Q: What chemical problem does this site on AmmeMemoRadiSam system protein B, from Thermococci, pose for a nanobody?

A: Its helices and strands put greasy side chains right beside charged ones, so a binder must cover the former while accommodating the latter. All structures and binding outcomes here are computed, not measured.

Q: The target sequence is: MVIASTDMMHYGYAYGYMPFRARGDDLLGRIREWDFRVIQKILEFDYKGMFDEIRKMDHTMCGPGGVATAIVFSRLSGAVEAEVLHYTTSFEVSRSTDAIVGYVSIVMRKA

The starting nanobody, numbered sequentially rather than by an antibody scheme, is: DVQLVESGGGLVQPGGSLRLSCAASESIFRHRMLAWYRQGPGEQRELVAVILADGLTFYADSVKGRFTISRDNAKNMVYLLMSNLRPEDTAVYYCNRSVRAPWGQGTQVTVSS

Computed backbone of the complex, before any changes:
């Protein structure tokens, strides 16, 4: 069993990264879905596709190389299932929209 | 493999609605995350919607605002409510816990003008 946890998008004026604009709770939903495009590749064990999406989106995920290593190691260890255990944003604590960071935890395991 | 049974597909006009159901065995609900996928004619299977054990959802851009995934843990069911259907939503729909897990037969949704 391998667990990968990482910071996803760094959204906001403070980061110079605002690929979309939205209001209130719709903003958090848009951020979650933006991150999901990368997360989907991780769930598929597709580390090459993960890098392709990051490049296409100019996505600000931290440590994509470490996540790719986790994918490869999990597959070599016989993992066949990947599951998002938790997703959240810094907004849940800070209540700031000037700078929002997504966070994800993903488990990769044998069946 | 026969642990997931999709149903509720059919022929519907553009703008119409359908609710898909996925009956899952008890053991699959221990795998906390469940998802809907679809495969259109000549296309690769694509992820449509995900629901986590805590109820948090994710949607592909192509279905956001039109589709709703939900679960009923007491009945071991996952649902996909599809609204404002378009011809491009025509596909076989599958539920699964992971892309490498065995797939069910799926349920055909056809949106035809």
């Amino acid at each position: 069993m391998v667990i990968a946890s990482t910071d996803m998008m760094h959204y906001g004026y403070a980061y110079g990264y605002m690929p979309f604009r939205a209001r209130g709770d719709d903003l958090l939903g848009r951020i979650r879905e933006w991150d999901f495009r990368v997360i989907q590749k991780i769930l598929e064990f597709d580390y090459k596709g993960m890098f392709d999406e990051i490049r296409k989106m100019d996505h600000t995920m931290c440590g994509p190389g470490g996540v790719a290593t986790a994918i490869v190691f999990s597959r070599l260890s016989g993992a066949v299932e990947a599951e998002v255990l938790h997703y959240t944003t810094s907004f849940e604590v800070s209540r700031s929209t000037d700078a929002i960071v997504g966070y994800v935890s993903i488990v990769m395991r044998k069946a | 493999d026969v642990q997931l049974v999709e149903s509720g597909g059919g022929l519907v006009q553009p703008g119409g609605s359908l609710r898909l159901s996925c009956a899952a065995s008890e053991s699959i609900f221990r795998h906390r995350m469940l998802a809907w996928y679809r495969q259109g004619p000549g296309e690769q299977r694509e992820l449509v919607a995900v629901i986590l054990a805590d109820g948090l959802t994710f949607y592909a851009d192509s279905v956001k605002g039109r589709f709703t995934i939900s679960r009923d843990n007491a009945k071991n069911m996952v649902y996909l409510l599809m609204s404002n259907l378009r011809p491009e939503d025509t596909a076989v729909y599958y539920c699964n816990r992971s892309v490498r897990a065995p797939w069910g037969q799926g349920t055909q949704v056809t949106v035809s003008s």

Every substitution is in the binder. True or false: F58Y, in CDR2, is predicted to bind less tightly than the starting design.

A: True, predicted binding weakens. F58 rests against the target's R32, F36 and Y87, whereas the tyrosine variant has no reliable placement. The added hydroxyl may be hard to accommodate in that largely nonpolar contact.

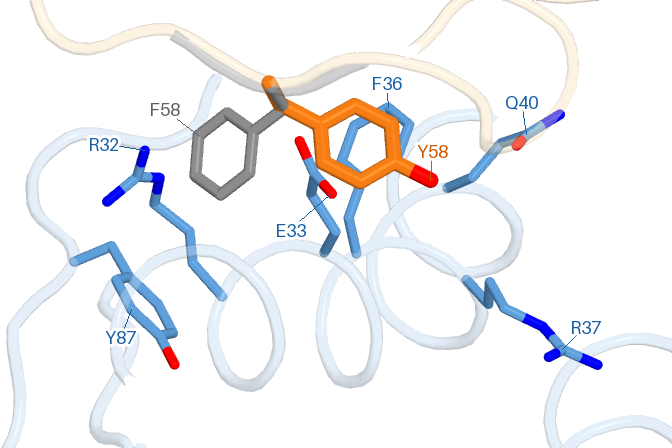
F58Y is overlaid on the earlier pose near target R32, F36 and Y87, with the old side chain gray, the new one orange and target residues blue. Dashes in these pictures mark polar contacts in a single prediction; the description keeps to bonds found in a majority of the models.

Q: Do R32H in CDR1, F58D and R100W in CDR3 together raise predicted affinity?

A: No, they reduce it. The binder's R32 only grazes target E83, but F58 covers aromatic surface and R100 lies against target F45, R75 and V80. No dependable pose emerges. Burying aspartate could be costly, though the three effects cannot be separated.

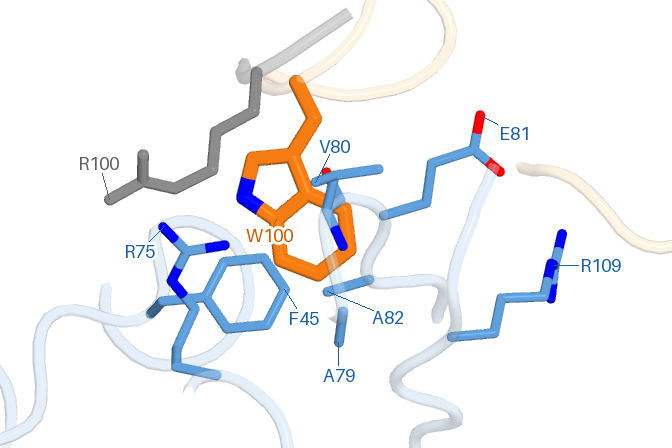
R100W is overlaid on the earlier pose near target F45, R75 and V80.

Q: Do H31Y and M33N in CDR1, with R100D, leave predicted binding unchanged?

A: No, it goes down. H31 hardly reaches target E83, while M33 nestles against target L43, E83 and V84 and hydrogen-bonds to E83 through the backbone. The variant's pose is uncertain. Short polar groups at 33 and 100 plausibly sacrifice nonpolar contact, but neither is isolated.

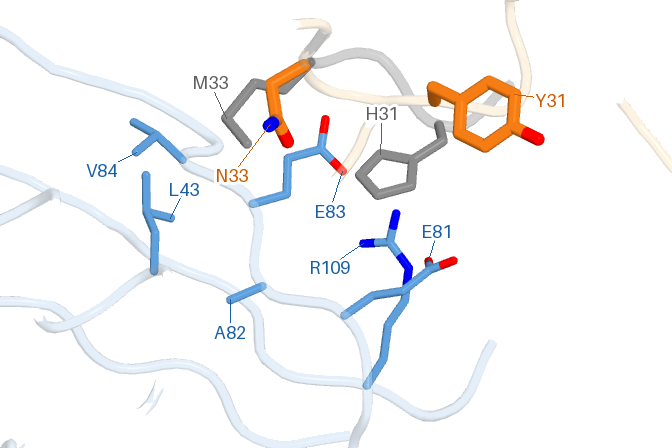
M33N and H31Y are overlaid on the earlier pose near target L43, E83 and V84.

Q: True or false: R100Q alone is expected to bind less tightly than the starting design.

A: True, modelled binding is weaker, with no trustworthy pose. Glutamine removes a positive charge next to target R75, but its polar amide may cover target F45 and V80 less well than arginine's longer chain.

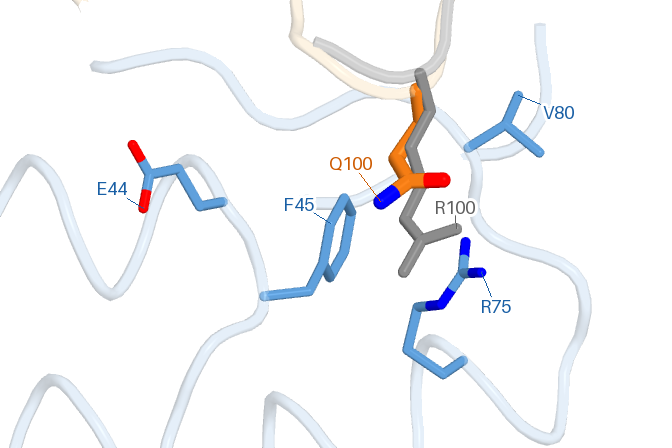
R100Q is shown with target F45, R75 and V80.

Q: Do L34M in CDR1, T57P in CDR2 and A101L in CDR3 bring a predicted gain in affinity?

A: Yes, a large one. Neither residue at 34 touches the target steadily. P57 keeps the backbone hydrogen bond to target R32 and may stiffen its loop. L101 reaches target E81, where alanine made no lasting contact, and framework D61 now leans on target R37. No single substitution can take the credit; all three carry forward as the best design so far.

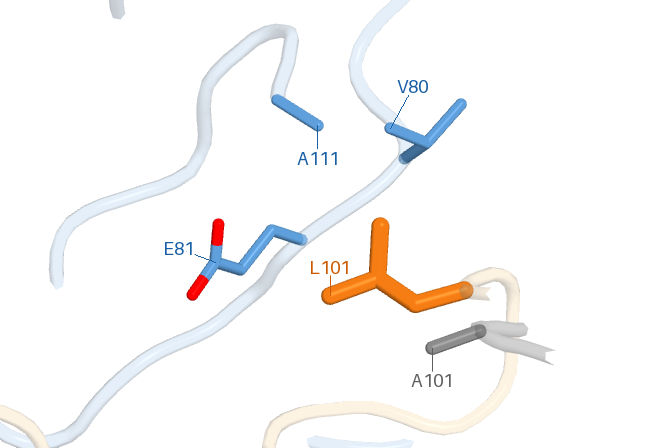
A101L is shown with target V80, E81 and A111.

Q: Does L56G, in CDR2, leave modelled binding unchanged?

A: No, it drops. L56 lies against target R32 and Y87; glycine just brushes R32. L101 picks up target V80, while D61 loses target R37. The missing side chain, and perhaps a looser loop, probably account for the decline.

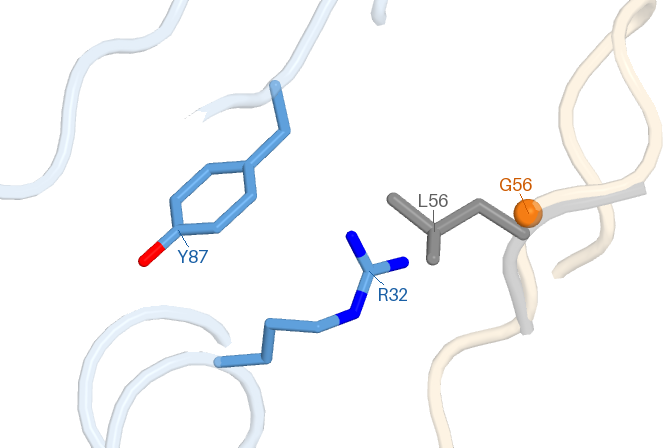
L56G is shown with target R32 and Y87.

Q: True or false: with M33F, L52H in CDR2 and R97F in CDR3, predicted binding is weaker than for the best design so far.

A: True, much weaker. M33 and L52 both contact target V84, and R97 forms a salt bridge with target E81. The variant cannot be placed with confidence. Rigid rings may fit poorly, and phenylalanine cannot replace the charge pair, but their shares of the loss are unknown.

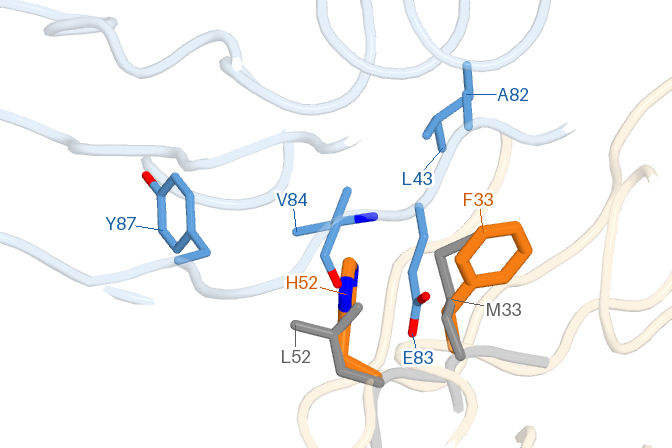
M33F and L52H are overlaid on the earlier pose near target L43, E83 and V84.

Q: Do L56P, F58W and R97S improve computed affinity?

A: No, they reduce it sharply, and the pose becomes unreliable. The design alters both side chains that meet target R32 and Y87, and removes R97's bridge to target E81. Backbone strain from proline, tryptophan's bulk or the lost charge could each contribute.

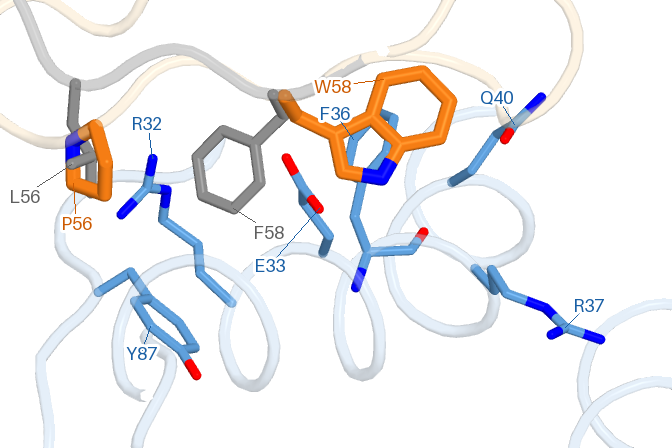
F58W and L56P are overlaid on the earlier pose near target R32, F36 and Y87.

Q: Is predicted binding unchanged by R32P, P57R and L101I?

A: No, it falls steeply, with no convincing pose. In the best design so far, the binder's R32 forms salt bridges with target E81 and E83, which proline cannot do. R57 also brings positive charge near the target's R32, and isoleucine reshapes the side chain touching target E81. Any of these might matter.

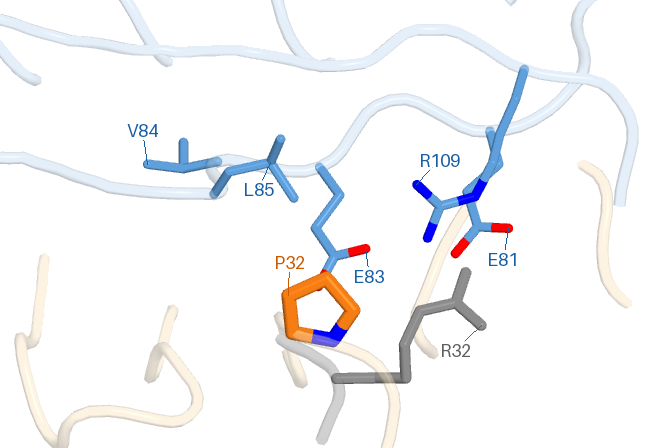
Binder R32P is overlaid on the earlier pose near target E81, E83 and R109.

Q: True or false: R97Y is modelled to bind less tightly than the best design so far.

A: True, far less tightly, and its placement is unresolved. Tyrosine can donate a hydrogen bond but has no positive charge to offer target E81. As a lone substitution, it suggests that R97's salt bridge is an anchor.

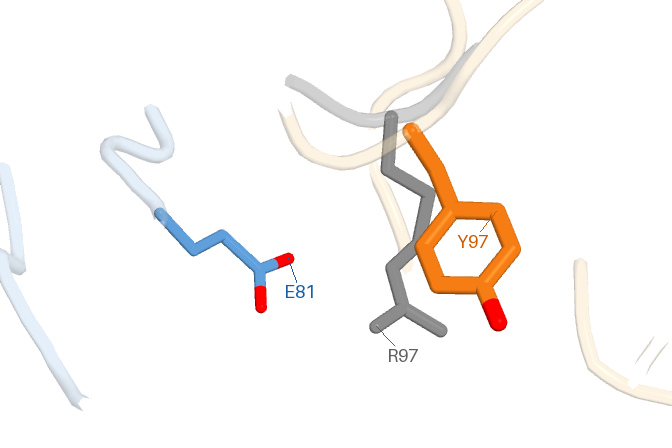
R97Y is overlaid on the earlier pose near target E81.

Q: Is L56Y predicted to be a gain-of-affinity substitution?

A: No, predicted affinity is greatly reduced. Leucine's contacts with target R32 and Y87 give way to an uncertain pose. Since glycine also loses ground, this spot seems to suit a medium-sized nonpolar side chain.

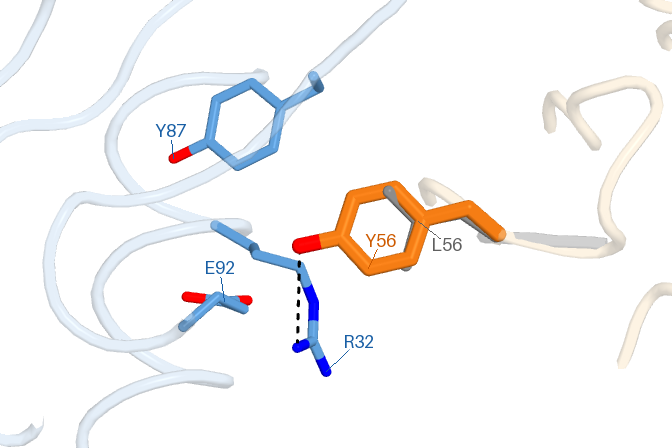
L56Y is shown with target R32, Y87 and E92.

Q: Do L52A, L56I and R97D leave computed binding as it is?

A: No, it goes down heavily, without a credible pose. Alanine offers less to target V84, isoleucine changes the shape facing target R32 and Y87, and aspartate would repel target E81. The charge reversal is a likely suspect, though not isolated here.

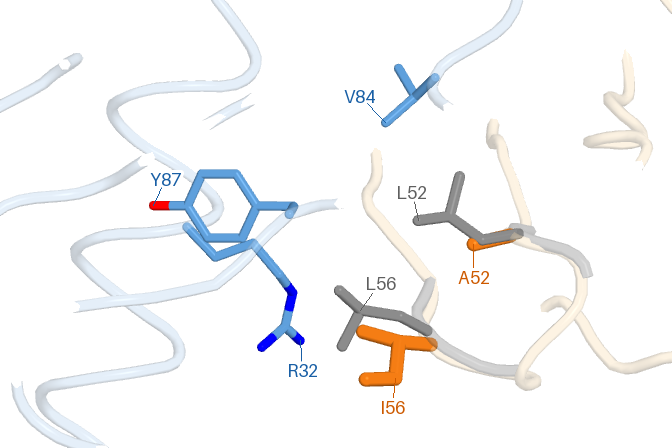
L52A and L56I are overlaid on the earlier pose near target R32, V84 and Y87.

Q: True or false: S98Q, in CDR3, gives weaker predicted binding than the best design so far.

A: True, by a wide margin. Both residues touch target E81, but only serine hydrogen-bonds to the backbone of target A82. M33 also loses target L43, and R100 loses target F45. The longer side chain may push neighbouring contacts apart.

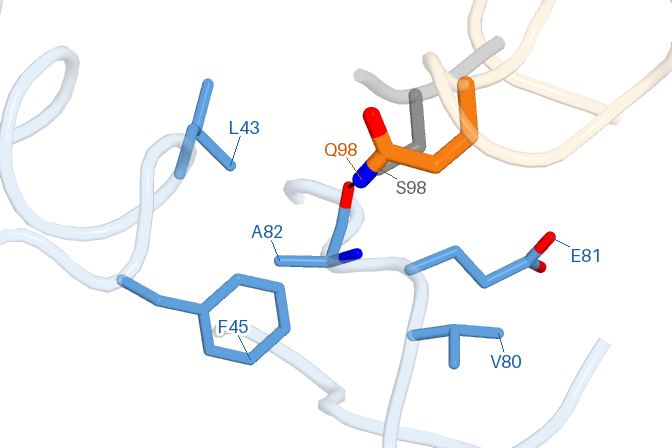
S98Q is shown with target F45, E81 and A82.

Q: Does the binder substitution R32T raise expected affinity?

A: No, it lowers it greatly, leaving no dependable pose. Threonine is short and neutral, so it cannot reproduce the salt bridges to target E81 and E83. Those apparently outweigh arginine's unfavorable closeness to target R109.

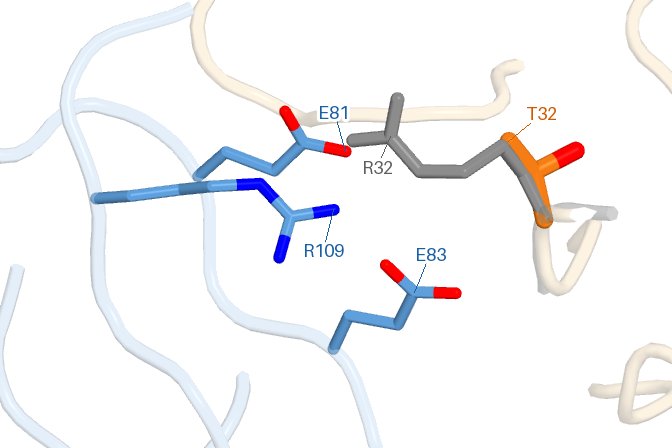
Binder R32T is overlaid on the earlier pose near target E81, E83 and R109.

Q: Does F58L leave predicted binding unchanged?

A: Yes, roughly. Leucine keeps the contacts with target R32 and F36, although the one with target Y87 and P57's backbone hydrogen bond disappear. Given the tyrosine result, nonpolar character seems to matter more than a ring. With no gain, F58 stays.

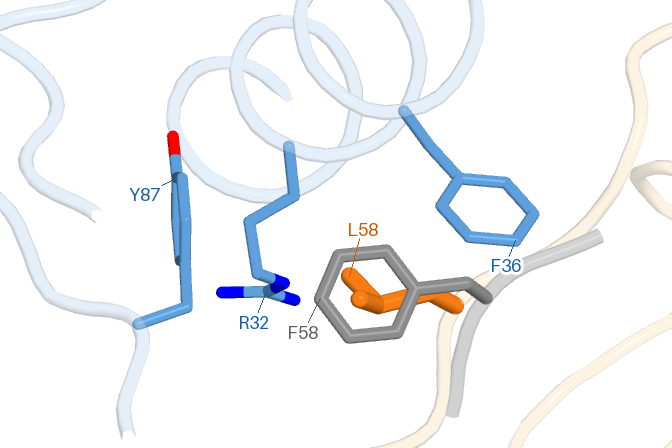
F58L is shown with target R32, F36 and Y87.

Q: True or false: L101R is predicted to bind less tightly than the best design so far.

A: True, predicted binding weakens. Arginine still lies against target E81 and even adds a salt bridge, so the contacts do not explain the loss. One possibility is that E81, already paired with the binder's R32 and R97, has little to gain from another cation.

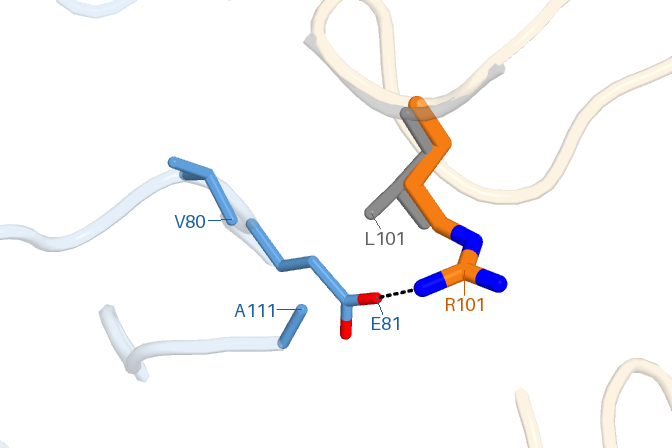
L101R is shown with target V80, E81 and A111.

Q: Is R100L a gain-of-affinity substitution in the predictions?

A: Yes, modelled affinity improves, and L100 is kept. Leucine retains the contacts with target F45, R75 and V80 without placing a like charge beside R75. Glutamine also removes that charge yet fares worse, so a nonpolar replacement appears important. The gain comes despite the binder's R32 losing its bridge to target E83, and D61 no longer nestling against target R37.

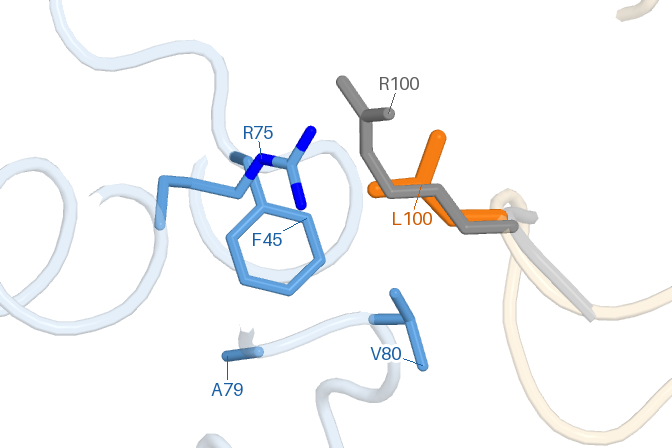
R100L is shown with target F45, R75 and V80.

Q: Which design is best overall?

A: The one carrying L34M, T57P, R100L and A101L. It is predicted to bind far better than the start, though its modelled interface is only moderately confident.

Its sequence is: DVQLVESGGGLVQPGGSLRLSCAASESIFRHRMMAWYRQGPGEQRELVAVILADGLPFYADSVKGRFTISRDNAKNMVYLLMSNLRPEDTAVYYCNRSVLLPWGQGTQVTVSS

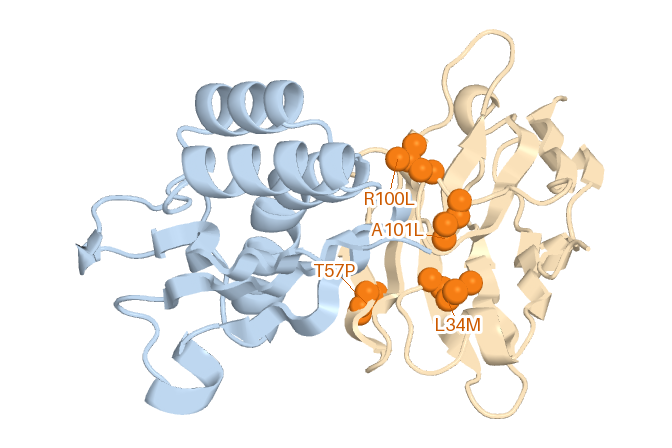
The final complex shows the target in pale blue, the binder in pale orange and side chains differing from the start as orange spheres.

Q: What does this target want from a binder?

A: The predictions favor arginines at binder positions 32 and 97 to pair with target E81, and a small serine at 98 to reach the backbone of target A82. Around that polar centre they favor nonpolar side chains: leucine at 100 against target F45, R75 and V80, leucine at 56 against target R32 and Y87, and phenylalanine or leucine at 58 against target F36.

The best model also sets M33 and L52 on target V84, L47 and V50 on target F36, and L101 on target V80 and E81. P57 hydrogen-bonds through the backbone to target R32, while framework D61 and K64 pair with target R37 and E33. The evidence for their individual importance is thinner.

The predictions argue against tyrosine at binder positions 56, 58 or 97, glycine at 56, threonine at 32, glutamine at 98 or 100, and arginine at 101. They favor positive charge where it already pairs with target E81, and a greasy, uncharged side chain beside target R75.